# Fitting a minibinder to an RTX toxin-activating acyltransferase

The surface this binder covers spans helices, strands and loops, with arginines set among aromatic and aliphatic side chains. It belongs to an RTX toxin-activating lysine-acyltransferase from Pseudomonadota.

Target sequence: MVTLDYYASTGFALELLAQSPYHKQHKLGDYFRTEILPALWANQARFYVTEEGMPTAMVTWAWLNEDVEKDIHATGRALTGEEWKCGDRLFFNDWITPYNNIREVVHDMTHNIFPDEKATGLRRNSDGSIRRVNRWSGINVRRIEKEAVA

Starting binder, 93 residues: MALIEQARAFMERAEGMTEDEVLAAIGLDADELDEAERIIGSVLAYYDDYSNDEIAEKFKERLKDDPEMARKVVFLFVYALTTGNAGYGLEPQ

Predicted structure:
Amino acid sequence: MVTLDYYASTGFALELLAQSPYHKQHKLGDYFRTEILPALWANQARFYVTEEGMPTAMVTWAWLNEDVEKDIHATGRALTGEEWKCGDRLFFNDWITPYNNIREVVHDMTHNIFPDEKATGLRRNSDGSIRRVNRWSGINVRRIEKEAVA
Amino acid sequence: MALIEQARAFMERAEGMTEDEVLAAIGLDADELDEAERIIGSVLAYYDDYSNDEIAEKFKERLKDDPEMARKVVFLFVYALTTGNAGYGLEPQ
Repeated sequence: MVTLDYYASTGFALELLAQSPYHKQHKLGDYFRTEILPALWANQARFYVTEEGMPTAMVTWAWLNEDVEKDIHATGRALTGEEWKCGDRLFFNDWITPYNNIREVVHDMTHNIFPDEKATGLRRNSDGSIRRVNRWSGINVRRIEKEAVA
Repeated sequence: MALIEQARAFMERAEGMTEDEVLAAIGLDADELDEAERIIGSVLAYYDDYSNDEIAEKFKERLKDDPEMARKVVFLFVYALTTGNAGYGLEPQ
């Protein structure tokens, strides 16, 4: 069957945000509307769930065009709804991992979900400004010596 | 107490702090933060299938001549894990 039902997804996201020390400082309604719901509507989110049915992590991403990517890398602004899927440049928007499993999520994203992609994301200062643009590479396009192509 | 356990205890005390407050409490300035992220990323590039405890030991081995920086790197690593912030070197290159 079954993709995760949209409303079940909203419940999982809410539970994860409630448990996340990093995200608790946001106004929930504003954050949910701007950073969560557009990803869910675009079907650009993945949840990690225990065998008992408890969510332990989620990650959201966008597919940007060149102009949006350049602007976001420069300004750090939030995406508008239509920008979540406007091109072919992968951008990881949020990682919500309150149970200390971020490494498992990153491994899944780079080995199973997006093994042939490069992606970006943002490292922010506390005032919202950009500290750095982070770069990710799927396992099949990684340059490092561990995976060097002869 | 092992550095990674000290880092976990620190994270409990740091609940409610902003990112800038956490980084200041660890003692990381901007140059040290950049270097710490590079160290984390480089270790994870070779050992991405190792446990968090094993990774922390790799930081200590790499920084055996600079135990102050080793502490800062382990604390930043645990902060990134606890907050789910993939940006502090947890992204593979």

All structures and outcomes here come from computation, and none was measured experimentally. Each round is compared with the current lead, the best design so far, and only favorable rounds are carried forward.

## The loops and helices 4 and 5

Q: What does Y88Q do in the binder's C-terminal loop?

A: It is computed to be about neutral, so the starting design stays. Tyr88 rests against target Arg123, whereas glutamine hydrogen-bonds to it, apparently an even trade.

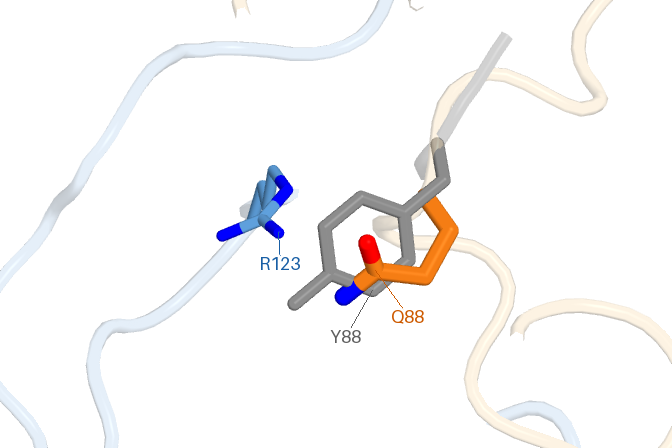
Y88Q beside target Arg123, with the old side chain gray, the new one orange and target residues blue. Only one of the repeated predictions is pictured each time, with dashes for its possible hydrogen bonds; the text counts only contacts that most of the models share.

Q: How does Y50Q/I55S fare, in helix 4 and the loop before it?

A: The pair is computed to be strongly unfavorable. Tyr50 had a backbone hydrogen bond with target Arg103, which Ile55 only grazed, and the variant cannot be placed reliably. Losing hydrophobic bulk may unsettle the binder's fold, but neither substitution can be blamed alone.

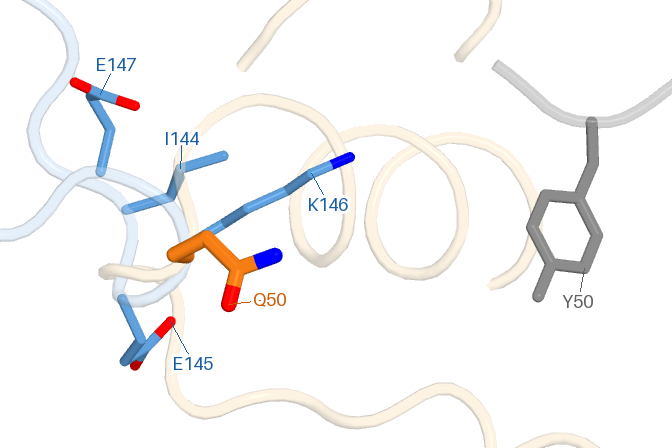
Y50Q laid onto the earlier design's pose, with target Ile144, Glu145, Lys146 and Glu147.

Q: What about N85L, in the C-terminal loop?

A: This is computed to be favorable and becomes the current lead. Asn85 brushed target Tyr22 and Arg123, and leucine only brushes Arg123, so the benefit may be indirect. Elsewhere, binder Glu37 gains a salt bridge to target Arg123 and packing against Arg132, while binder Ala45 gains a backbone hydrogen bond with target Arg142.

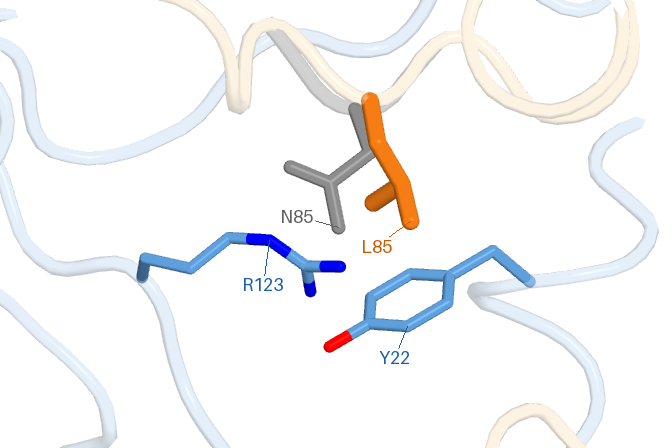
N85L with target Tyr22 and Arg123.

Q: What follows from A80F, in helix 5?

A: It is computed to be favorable and is kept. Like alanine, the ring lightly touches target Ile102, and it also just reaches Arg123. Binder Asp48 gains packing against target His111, but these small changes leave the cause uncertain.

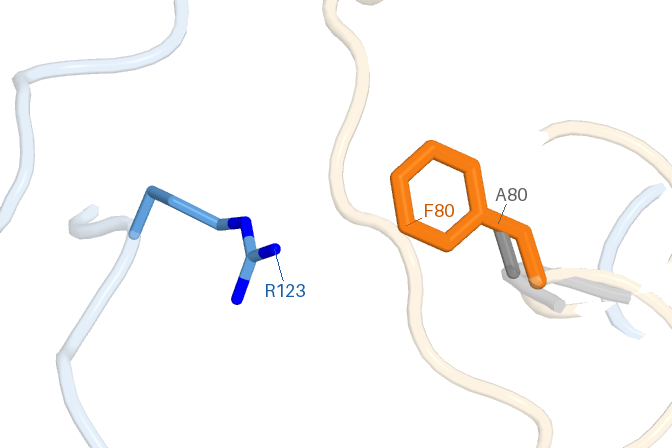
A80F with target Arg123.

Q: And L81R, next door?

A: The effect is computed to be strongly unfavorable. Leu81 lay against target Arg103, and with arginine no dependable binding pose emerges. Leucine can cover an arginine's hydrocarbon stem, whereas another positive charge probably repels it.

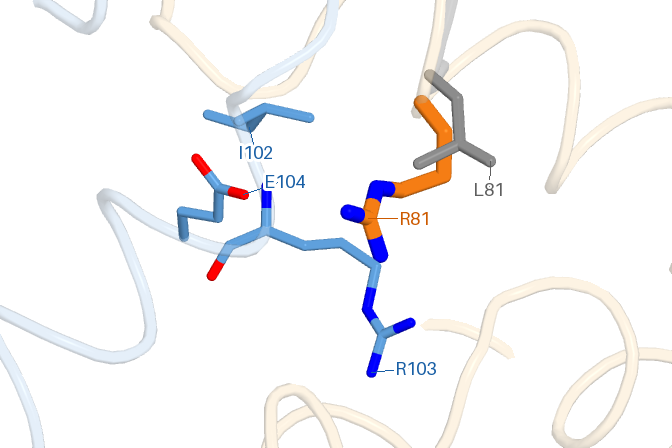
L81R laid onto the earlier design's pose, with target Ile102, Arg103 and Glu104.

## Around target Trp95

Q: How does the C-terminal loop respond to A86K?

A: Lysine is computed to be strongly unfavorable. Ala86 nestled against target Trp95 and Ile102, with a backbone hydrogen bond to Asn134. Lysine merely skims Tyr22 and Trp95, and the binder shifts, suggesting that a long, charged side chain fits this hydrophobic patch poorly.

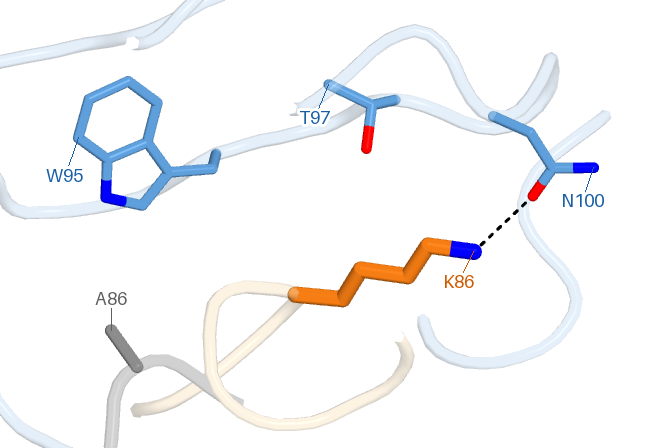
A86K with target Trp95, Thr97 and Asn100, the old binder laid onto the new pose.

Q: What happens with Y50L/A86P, in separate loops?

A: Together they are computed to be favorable, and both enter the current lead. Leu50 preserves the backbone hydrogen bond with target Arg103. Pro86 gives up the bond to target Asn134 but adds Trp136 to its packing against Trp95 and Ile102. Its compact, nonpolar ring plausibly suits the patch, though the credit cannot be divided.

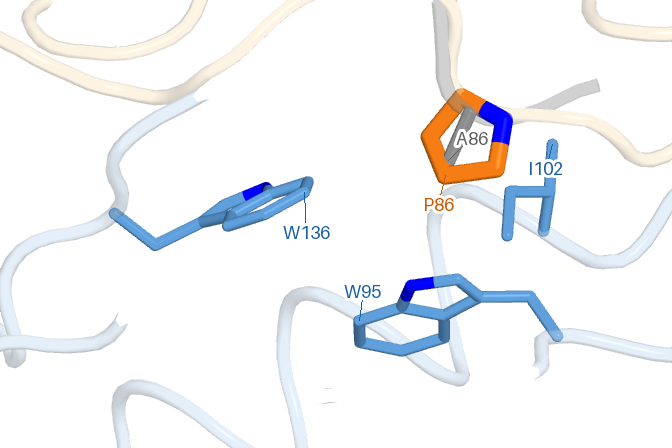
A86P with target Trp95, Ile102 and Trp136.

Q: What does G84L do, just after helix 5?

A: It is computed to be strongly unfavorable. Gly84's backbone hydrogen bond with target Thr97 gives way to one with Arg123, and leucine presses against Trp95 and Arg123. The binder moves, however, and its Ala30, Leu33 and Asp34 lose their interactions with target Arg131. The original pose may lack room for leucine.

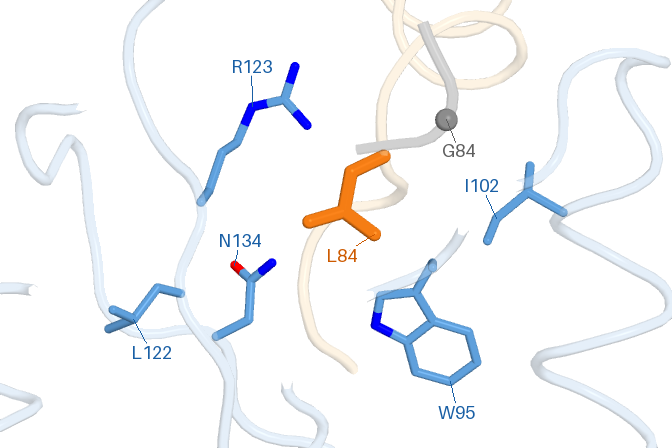
G84L with target Trp95, Ile102 and Arg123, the old binder laid onto the new pose.

## Along the target's strands

Q: How does E37Q/L44Y play out in helix 3?

A: This round is computed to be strongly unfavorable. Gln37 still leans on target Arg132 but lacks glutamate's salt bridges to Arg123 and Arg132. Tyr44 packs and hydrogen-bonds with target Arg103, which leucine hardly reached. The lost charge is a plausible cause, though the pair does not isolate it.

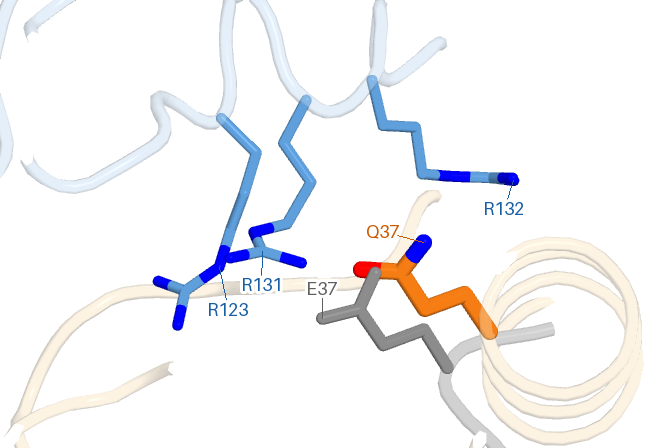
E37Q with target Arg123, Arg131 and Arg132.

Q: Where does G89F, in the C-terminal loop, leave the design?

A: The substitution is computed to be unfavorable. Glycine and phenylalanine both make only glancing contact with target Arg135 and Trp136, and binder Gly87 loses its backbone hydrogen bond with target Asn134. The loop may need glycine's backbone freedom.

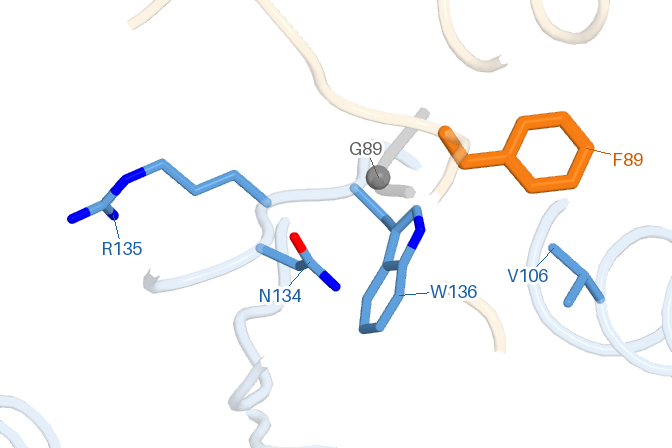
G89F with target Val106, Asn134, Arg135 and Trp136.

Q: What of E37L alone, in helix 3?

A: It is computed to be strongly unfavorable. Leucine retains packing against target Arg132 but forfeits the salt bridges to Arg123 and Arg132. Glutamine did the same, suggesting that this position needs its negative charge.

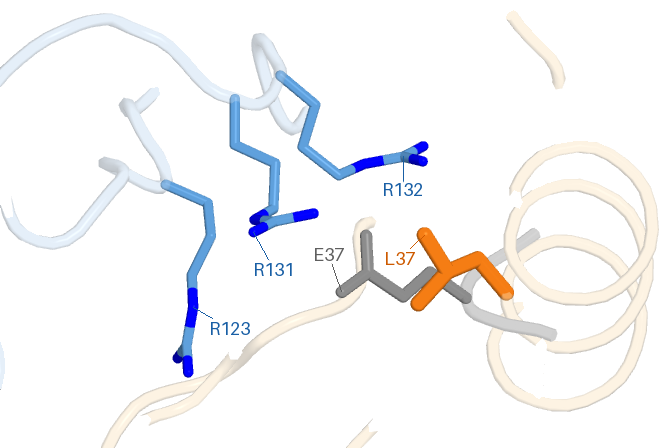
E37L with target Arg123, Arg131 and Arg132.

Q: What comes of Y88R, in the C-terminal loop?

A: Arginine is computed to be strongly unfavorable. Tyr88 now lightly touches target Ile102, Arg103, Asn134 and Trp136, whereas arginine grazes Asn134 and Arg135. The binder shifts, losing backbone hydrogen bonds with target Arg103, Arg131 and Arg142. Unlike the glutamine tolerated earlier, arginine may be repelled by this basic surface.

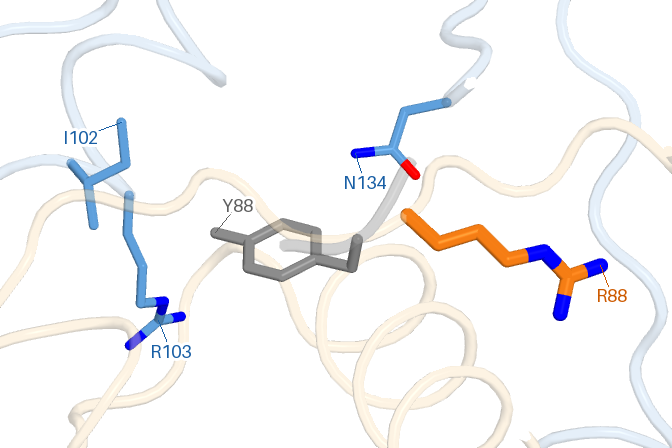
Y88R with target Ile102, Arg103 and Asn134.

## The binder's tail and the end of helix 5

Q: How does P92I fare, near the C-terminus?

A: It is computed to be favorable and joins the current lead. Proline rested on target Arg142, while isoleucine also covers Glu145 and Lys146 and forms a backbone hydrogen bond with Glu145. A larger nonpolar side chain and a freer backbone may both help. Binder Tyr88 also settles against target Trp136.

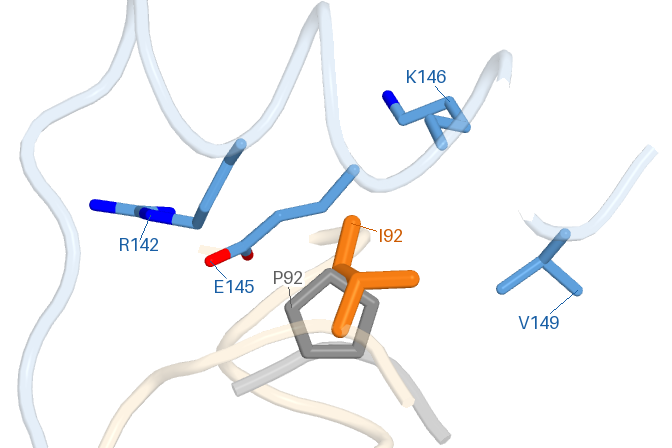
P92I with target Arg142, Glu145, Lys146 and Val149.

Q: What does T82Y do in helix 5?

A: The change is computed to be roughly neutral and is not kept. Threonine skims target Pro98 and Asn100, and tyrosine skims Pro21 and Asn100, so neither engages much of the surface.

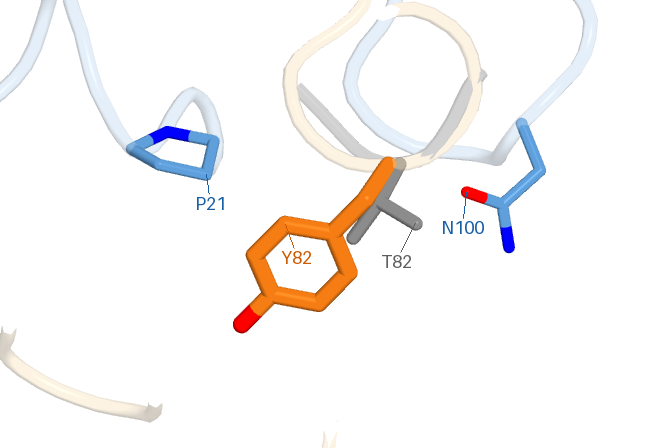
T82Y with target Pro21 and Asn100.

Q: And Y88I, back in the loop?

A: This one is computed to be unfavorable. Tyrosine's packing against target Trp136 dwindles to faint contact with Arg132, Asn134 and Trp136. The ring seems useful in this setting, whereas glutamine was tolerated when position 88 faced target Arg123.

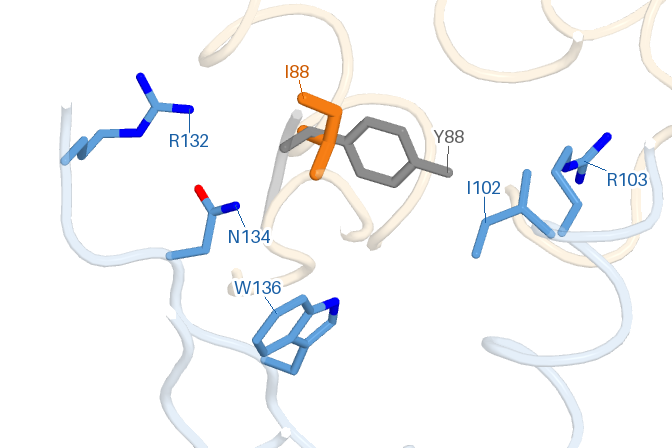
Y88I with target Arg132, Asn134 and Trp136.

Q: What about T83I, at the end of helix 5?

A: It is computed to make little difference, and the current lead stands. Threonine brushes target Pro21 and Thr97, and isoleucine only Thr97. Added packing by binder Leu85 and Pro86 may offset that lost between binder Leu44 and target Arg103.

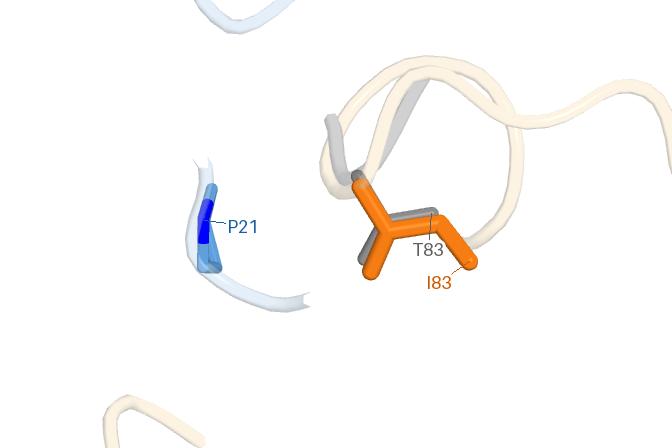
T83I with target Pro21.

Q: How does the tail respond to I92Q?

A: Glutamine is computed to be unfavorable. Isoleucine's contacts with target Arg142, Glu145 and Lys146 disappear, and nothing stable replaces them. A polar amide probably prefers water to those residues' hydrocarbon stems.

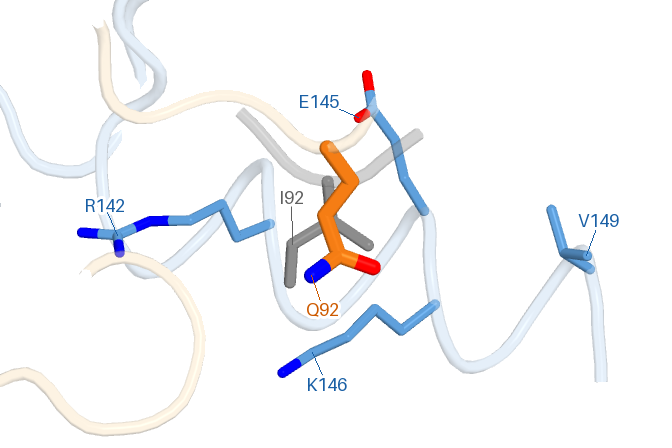
I92Q with target Arg142, Glu145, Lys146 and Val149.

## The whole interface

The best design of the series carries Y50L/A80F/N85L/A86P/P92I. It is computed to be far more favorable than the start, with a confidently predicted interface.

Final sequence: MALIEQARAFMERAEGMTEDEVLAAIGLDADELDEAERIIGSVLAYYDDLSNDEIAEKFKERLKDDPEMARKVVFLFVYFLTTGLPGYGLEIQ

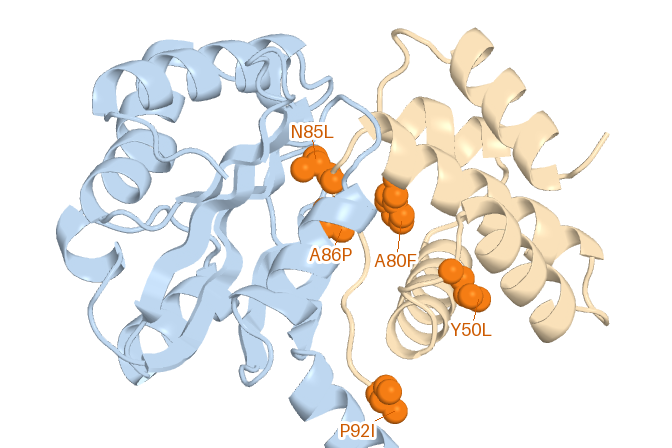
The final complex, with the target pale blue, the binder pale orange and side chains that differ from the start as orange spheres.

The predictions favor a binder that meets this target's arginines with both negative charge and nonpolar packing. Binder Glu37 pairs with target Arg123 and Arg132, and hydrophobic Leu81 covers target Arg103. The binder's Glu19, Asp34 and Asp48 add salt bridges, though they were never varied.

In the C-terminal loop, the predictions favor a compact nonpolar residue at 86 against target Trp95 and Ile102, an aromatic ring at 88 against target Trp136, and a branched hydrophobic residue at 92 along the target's last helix. Binder Phe80 and Leu85 are also preferred, for less clear reasons, while positions 82 and 83 tolerate the substitutions tried.

The changes to avoid are positive charge at binder positions 81, 86 and 88, bulk in place of Gly84 or Gly89, a polar side chain at 92, and loss of the acid at 37.